A tyrosine on a loop, with phenylalanines on the strands nearby and charged side chains around them, marks this site on a biglycan-like protein from Saccostrea cucullata. The binder is an antibody Fv. Every structure and binding effect described here is a model's prediction, not an experimental finding.

Target, possibly one domain of the protein: MNWTLWALAFCAFLFDSMIEACTPCTCRRSVECSGQYADCRQESLTEVPSTLPIDTCFLNLYSNEFTTIENTTFSGLSNLEDLFLDGNRITTIEDNAFSGVTKLKTL

Starting design: VH: QVQLVQSGAEVKKPGESLKISCKGSGYTFTDHNIGWVRQKPGKGLEWVGIIDPNNGFIRYSPSFQGLVTFSADKSSSTAYLQWSSLQASDTAIYYCARLVYRRGEDKMDVWGQGTTVTVSS VL: QSVLTQPPSASGTPGQRVTISCSGGSSNIVDNPVNWYQQLPATAPKLLIYNDNERASGVSDRFSGSKSGTSASLAISGLQSVDEADYFCAAESPRKFITLFGGGTKLTVL

Folding the sequences together gives this model.
Amino acid sequence: MNWTLWALAFCAFLFDSMIEACTPCTCRRSVECSGQYADCRQESLTEVPSTLPIDTCFLNLYSNEFTTIENTTFSGLSNLEDLFLDGNRITTIEDNAFSGVTKLKTL
Amino acid sequence: QVQLVQSGAEVKKPGESLKISCKGSGYTFTDHNIGWVRQKPGKGLEWVGIIDPNNGFIRYSPSFQGLVTFSADKSSSTAYLQWSSLQASDTAIYYCARLVYRRGEDKMDVWGQGTTVTVSS
Amino acid sequence: QSVLTQPPSASGTPGQRVTISCSGGSSNIVDNPVNWYQQLPATAPKLLIYNDNERASGVSDRFSGSKSGTSASLAISGLQSVDEADYFCAAESPRKFITLFGGGTKLTVL
């Protein structure tokens, strides 16, 4: 009996192709928006991780440590439709902070 | 150990205001959300909304938007559900629950005993 | 009305295994963790299962949860008379801050 290989195969099966590592976040294919859901809740983040898929359509940054949203903060996330920033310490949002995220529907 | 204790039953008339309470103990109150759930007589569970007592974030169910108000008092570890004008259709049991809002931990893991609200004309 | 569909009732005899289904869609069951709550008569709900298949603290290993596609299931093995209760599935939506409850299943132990 090879429990080690069986356990590894079972774990790999539980991490199907819709769940991807985007450390420190967790990413998966969304059916609610066209792309990936990135769950970054409570990671003490001060910036958006560079590991996020370029097709991220929902980004959950709830309860992190953001203070300023700059015009580069969401650079490269042009597929972003929903962004959740509640529970941060944001005091400053630069002009044009969201100019590169033209699909953004909710904030 | 972890407990949510709710205020006692209420009998009201339509148009009256009401504020019910949910007191948490046995945990750091600001570490978790409080969810509110309604159960009408003989019916299932309905989500009313949530409040994060740490930062004041509130989300109401669309069905309750404008009909109820949530608040919380950190110093007394108490959450509140409030109506400005009760209707007969508000007759139900109202539960508070500790809502863990964390990756892999989205759950209402501790529930209050419920507050029965009866609104009769 | 609920978007999560459960059978209104289920039954079994002591010692049997009973399953309770919860059917939904891609935007609720597939996209979100599914939880199960037990409500004994005249009491508050109690968490049994969270994150599809994790047992809450103190919950017997007779209870198990699973999810496949747009359907979730609660299984109760070694059925006991104390298991007679209402059972609710719920989809927790972190994106919308919404909990969607199923309509509930009344389990009778014969």

Residues are numbered sequentially along each chain. That tyrosine is target Y62, and at the start heavy D52, F57 and Y101 and light F97 surround it. Heavy R103 and D106 pair with target E43 and R41, while light D31 and R95 pair with target R28, E32 and D82. Each mutant is made from the working design, the best so far, and compared with it.

## Mutant 1: heavy 52 and 101

Problem: What does heavy D52L+Y101K do, with one edit in CDR-H2 and one in CDR-H3?

Solution: It brings a large predicted loss and is dropped. Heavy D52 hydrogen-bonds to target Y62, while heavy Y101 lies against target R41 and Y62 and hydrogen-bonds to N60. The mutant cannot be placed reliably. Leucine cannot make the aspartate's bond, and lysine may be repelled by target R41, but the two effects cannot be separated.

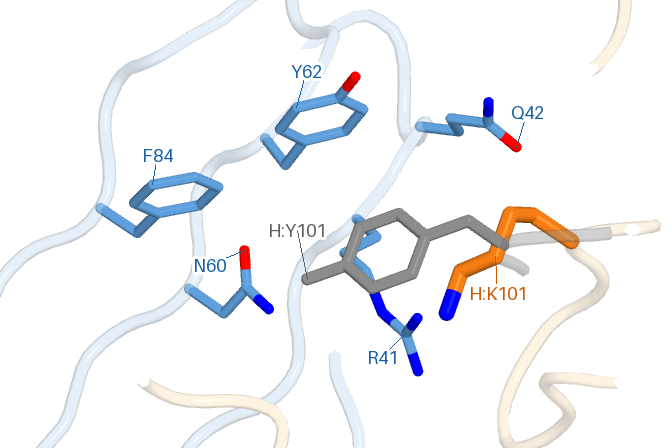
Heavy Y101K laid onto the earlier pose, with the old side chain gray, the new one orange and target R41, N60 and Y62 blue. Each close-up shows one of several predicted models, with close polar atoms joined by dashes; the text counts only contacts that most of the models share.

## Mutant 2: light 26

Problem: How does light S26R, a long cation in CDR-L1, fare?

Solution: It ranks about level, so serine stays. Both side chains rest against target V31, and the added charge finds no partner.

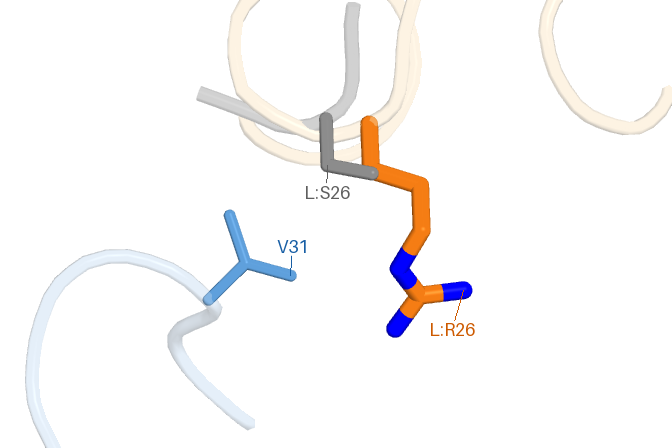
Light S26R beside target V31.

## Mutant 3: heavy 57 and light 95

Problem: What follows from two conservative edits, heavy F57Y plus light R95K?

Solution: The pair is predicted to weaken binding and is set aside. Heavy F57 covers target Y62, F84 and D86. Light R95, in CDR-L3, lies against target E32 and F58 and forms salt bridges with E32 and D82. The mutant has no dependable pose, and this comparison cannot tell which edit is responsible.

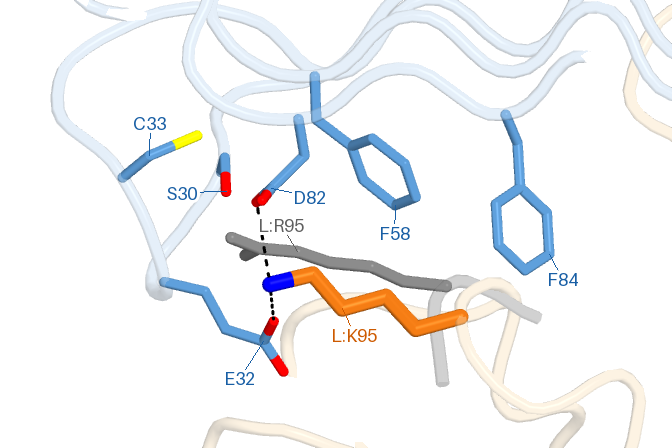
Light R95K near target E32, F58 and D82.

## Mutant 4: heavy 101

Problem: What happens when heavy Y101F removes a single hydroxyl?

Solution: The edit is predicted to be tolerated, without a gain, and tyrosine remains. The hydrogen bond to target N60 disappears, but the ring still meets target R41 and Y62. That bond therefore seems dispensable.

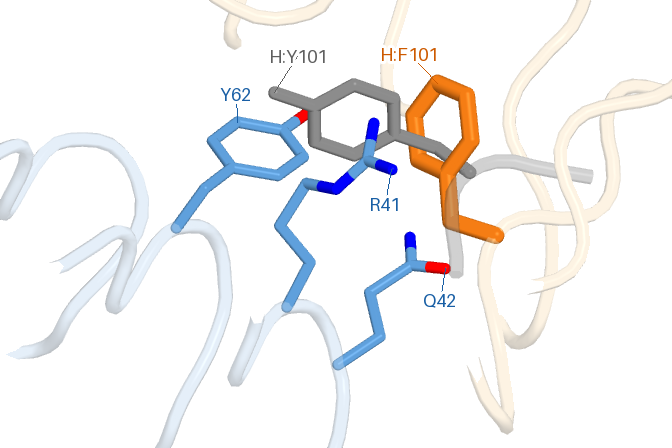
Heavy Y101F with target R41, Q42 and Y62, the old binder laid onto the new pose.

## Mutant 5: light 97

Problem: How does light F97L, aromatic to aliphatic in CDR-L3, compare?

Solution: It is a large predicted gain and becomes the working design. Leucine touches the same target rings, Y62 and F84, and new contacts appear elsewhere. Heavy N55 hydrogen-bonds to target Y62, the light P94 backbone bonds to target N60, and light V30 meets target V31. A smaller hydrophobe plausibly lets the surrounding loops settle closer.

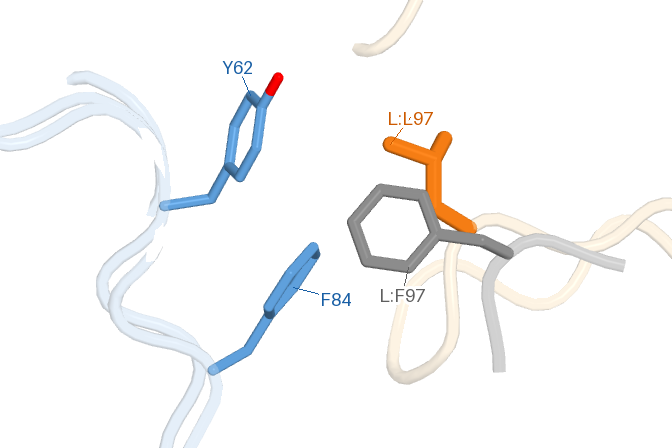
Light F97L against target Y62 and F84.

## Mutant 6: light 26

Problem: What does the extra methyl group of light S26T do?

Solution: It makes no appreciable difference to the ranking and is not kept. Threonine leans on target V31 as serine does, suggesting an undemanding contact.

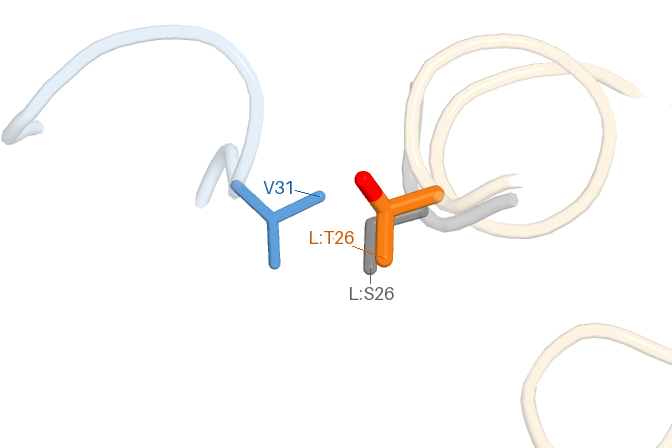
Light S26T next to target V31.

## Mutant 7: heavy 101

Problem: What is the effect of an acid in CDR-H3, heavy Y101D?

Solution: The mutant ranks far lower and is discarded. No trustworthy pose emerges to replace the tyrosine's contacts with target R41, Y62 and N60. Aspartate might be expected to suit that arginine, but it probably lacks the reach and flat surface of a ring.

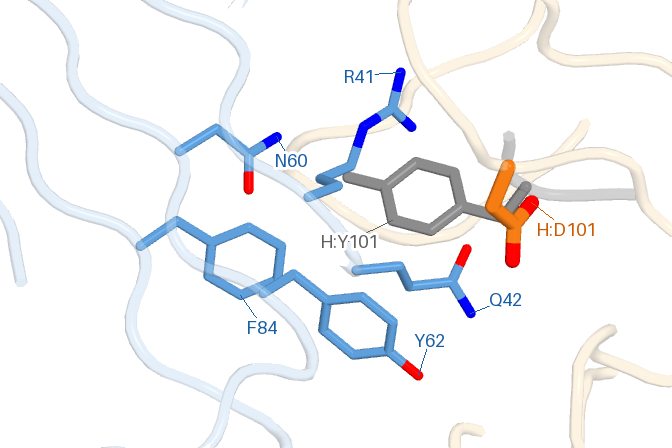
Heavy Y101D near target R41, N60 and Y62.

## Mutant 8: heavy 101 and 102

Problem: How do two small polar residues fare, in heavy Y101S+R102T?

Solution: They are predicted to be severely damaging, and neither is kept. Heavy R102 touches and hydrogen-bonds to target Q42, next to the heavy Y101 contacts. The mutant's placement is uncertain. Losing the ring could suffice, though the second edit may contribute.

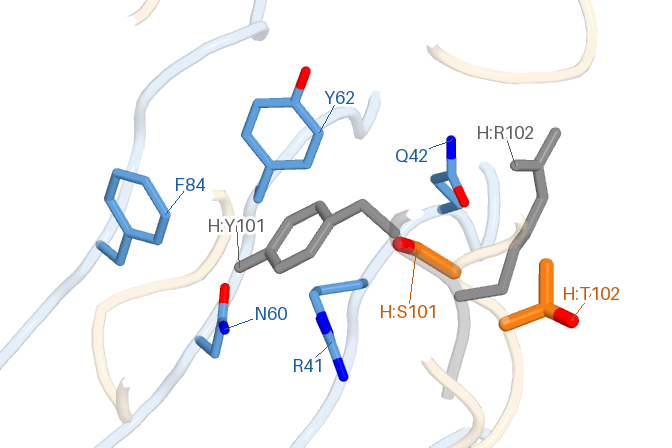
Heavy Y101S+R102T with target R41, Q42, N60 and Y62.

## Mutant 9: heavy 33

Problem: What comes of heavy N33L, a hydrophobic edit in CDR-H1?

Solution: The mutant is superior by the score and takes over as the working design. Neither residue makes steady contact with the target, although heavy R103 now also lies against target R41. Leucine may support the neighbouring loops, but the contacts do not establish a cause.

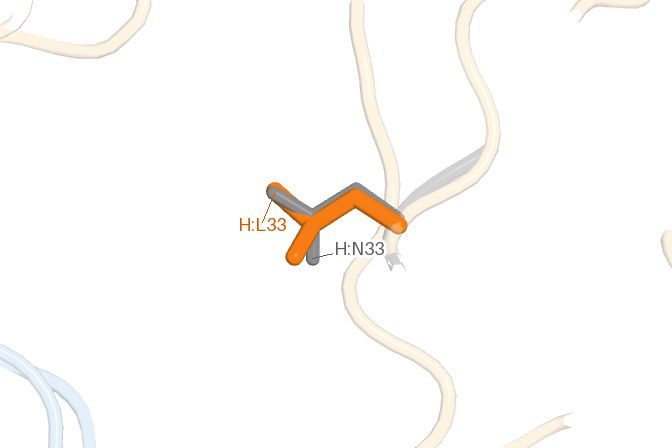
Heavy N33L, with no target residue close enough to draw.

## Mutant 10: heavy 32

Problem: And next door, what does heavy H32Y do?

Solution: Predicted binding is essentially unchanged, so histidine stays. Neither ring holds a lasting target contact. Heavy R102 loses its hydrogen bond to target Q42, apparently at little cost.

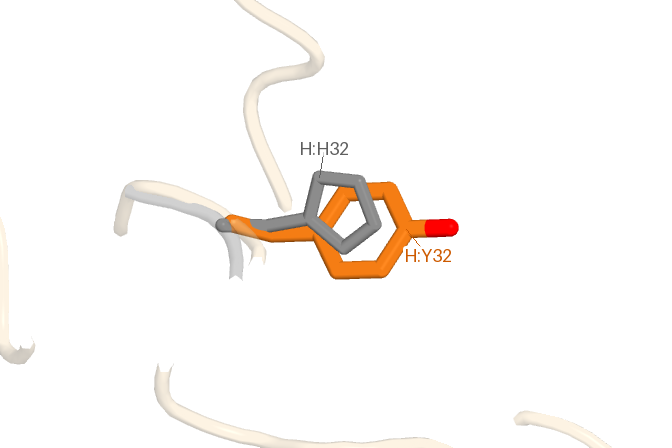
Heavy H32Y, with no target residue within drawing range.

## Mutant 11: heavy 54 and light 93

Problem: What results from heavy N54K in CDR-H2 plus light S93I in CDR-L3?

Solution: The pair is predicted to be advantageous, and both edits enter the working design. Neither original residue steadily touches the target. Heavy K54 now grazes target S63, while light I93 still has no steady contact. Heavy R103 gains contact with target T26, and light R95 packs less against target E32. These shifts do not reveal which edit helps.

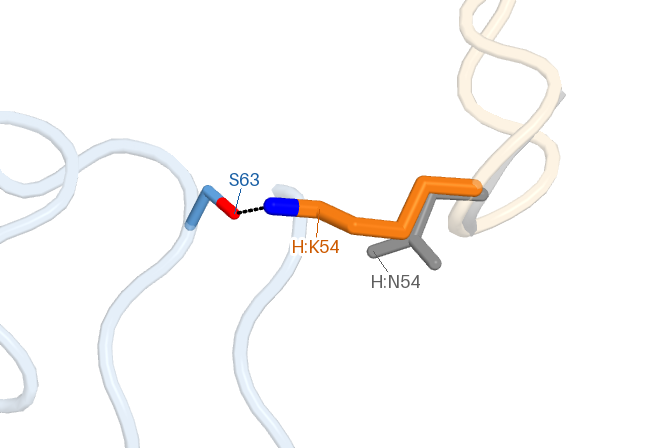
Heavy N54K near target S63.

## Mutant 12: heavy 54

Problem: What does the reversion heavy K54N show?

Solution: It ranks about the same, and the working design keeps lysine. The faint contact with target S63 vanishes without consequence. Since this mutant retains light I93, the preceding gain probably comes from that isoleucine, perhaps through the shape of its loop.

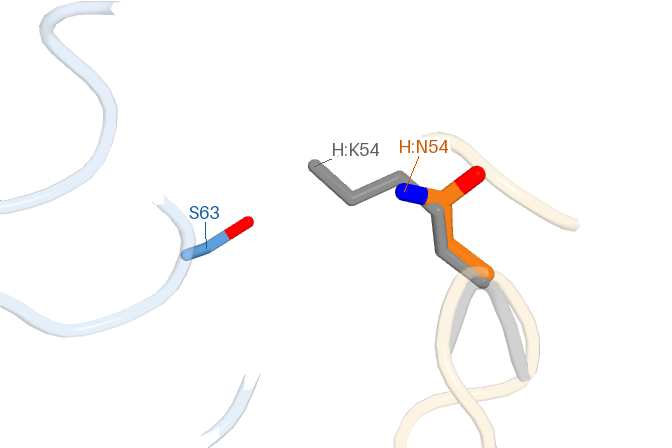
Heavy K54N near target S63.

## Mutant 13: light 26 and 95

Problem: What happens when light S26K+R95L adds one charge and removes another?

Solution: The combination is predicted to be neutral and is not adopted. Light S26 only brushes target V31 and E32, whereas lysine rests on V31. At light 95, leucine gives up the salt bridges to target E32 and D82, keeps contact with Y37 and F58, and packs against N60 and D82. Packing may substitute for charge here, although compensation by the lysine cannot be excluded.

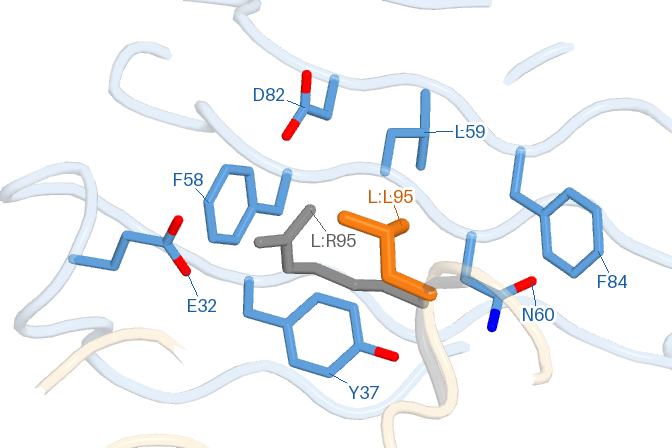
Light R95L among target E32, Y37, F58, N60 and D82.

## Mutant 14: light 97

Problem: How does the two-ring side chain of light L97W fare?

Solution: It is far inferior by the score, so leucine stays. Tryptophan still meets target Y62 and F84, but heavy F57 leaves target F84 and light P94 loses its backbone bond to target N60. Heavy R103 trades target T26 for C25, and light R95 packs against target E32 again. With leucine ahead of both aromatics, crowding is the likely explanation.

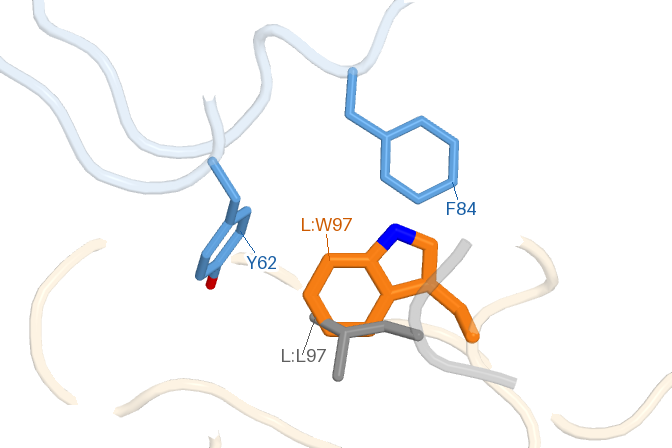
Light L97W against target Y62 and F84.

## Mutant 15: heavy 102

Problem: What does heavy R102Y do to the ranking?

Solution: It ranks lower and is left behind. The arginine only skims target R41 and Q42. Tyrosine skims these and E43, and the heavy Y101 backbone gains a hydrogen bond to target Q42. The contacts do not explain the loss, though a positive charge near target E43 may be useful.

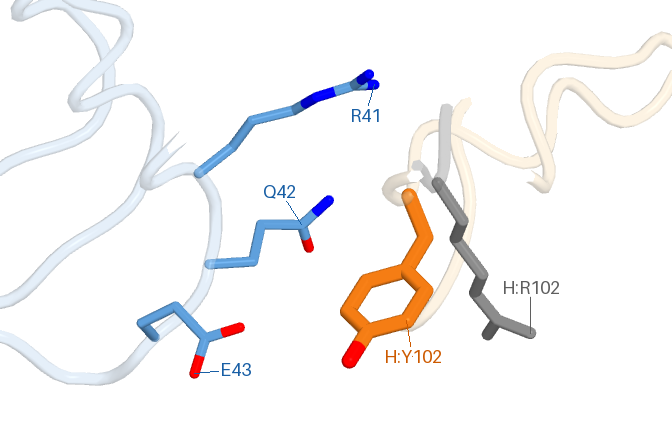
Heavy R102Y beside target R41, Q42 and E43.

## Mutant 16: heavy 101

Problem: How does a neutral amide, heavy Y101Q, compare with the ring?

Solution: It is predicted to weaken binding greatly, and tyrosine stays. Glutamine still touches target Y62 and bonds to Q42, but loses R41 and N60. Light P94 picks up target R41, while heavy R103 and light R95 lose target T26 and Y37, respectively. Only phenylalanine has replaced this tyrosine without loss, which points to aromatic packing as the requirement.

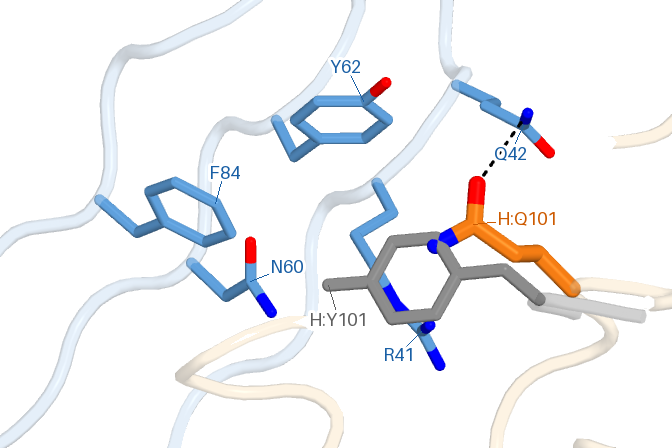
Heavy Y101Q with target R41, Q42, N60 and Y62.

## Mutant 17: heavy 57

Problem: What does heavy F57Y do on its own?

Solution: It is predicted to be tolerated but offers no gain, so phenylalanine remains. Either ring covers target Y62, F84 and D86. This casts suspicion on light R95K in mutant 3, although the background has since changed. Since leucine is accepted there in mutant 13, lysine's difficulty may lie in its shape or the placing of its charge.

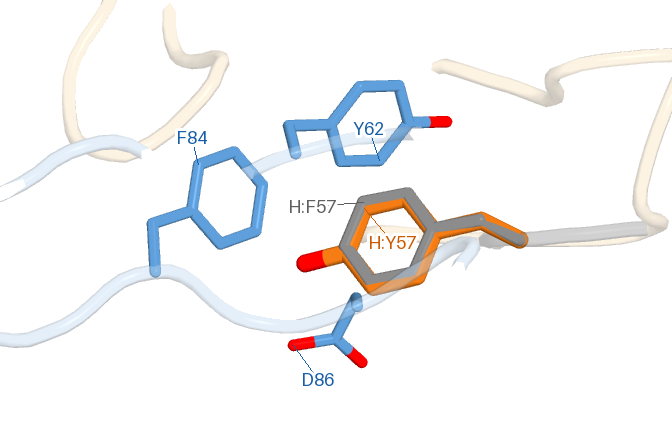
Heavy F57Y over target Y62, F84 and D86.

## Mutant 18: heavy 52

Problem: What follows when heavy D52F replaces an acid with a ring?

Solution: The result is a large predicted loss, and aspartate stays. Packing replaces the hydrogen bond to target Y62. Heavy N55 loses its own bond to that tyrosine and its contact with target G87, and heavy F57 also leaves target Y62. New contacts from heavy Y101 to target F84 and heavy R103 to target C25 do not compensate. The ring probably disrupts the polar partners of the target's hydroxyl.

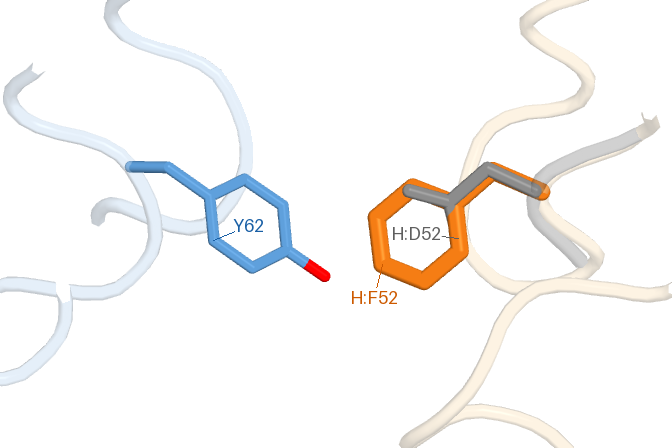
Heavy D52F beside target Y62, the old binder laid onto the new pose.

## What the target wants

The best design carries heavy N33L+N54K and light S93I+F97L. It ranks far higher than the start and has a confidently predicted interface.

Final design: VH: QVQLVQSGAEVKKPGESLKISCKGSGYTFTDHLIGWVRQKPGKGLEWVGIIDPKNGFIRYSPSFQGLVTFSADKSSSTAYLQWSSLQASDTAIYYCARLVYRRGEDKMDVWGQGTTVTVSS VL: QSVLTQPPSASGTPGQRVTISCSGGSSNIVDNPVNWYQQLPATAPKLLIYNDNERASGVSDRFSGSKSGTSASLAISGLQSVDEADYFCAAEIPRKLITLFGGGTKLTVL

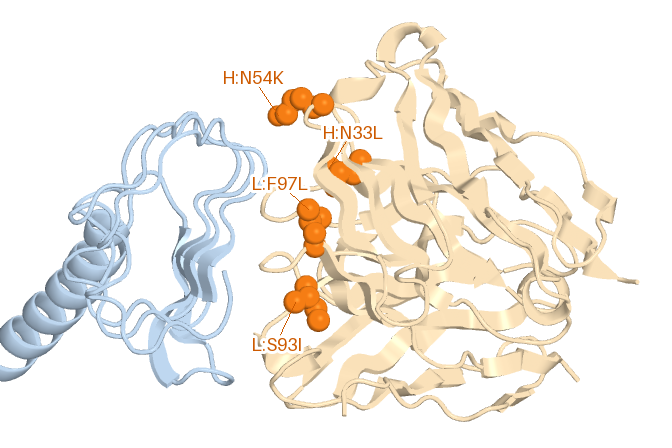
The final complex, with the target pale blue, the binder pale orange and side chains that differ from the start as orange spheres.

The predictions favor surrounding target Y62 with both polar and nonpolar partners. Heavy D52 and N55 supply hydrogen bonds, and heavy 57 and 101 supply rings, either phenylalanine or tyrosine. Light 97 does best with a compact leucine against target Y62 and F84.

Around this centre, the modelled interface pairs heavy R103 with target E43, heavy D106 with target R41 and light D31 with target R28, though no edit tests these pairs. Light 95 lies over target Y37 and F58 as arginine or, alongside light K26, as leucine. Heavy L33 and probably light I93 help indirectly, while light 26 and heavy 32 and 54 accept the edits tried.

The predictions argue against a non-aromatic residue at heavy 101, a bulky hydrophobe at heavy 52, an aromatic at light 97, tyrosine at heavy 102 and, less certainly, lysine at light 95.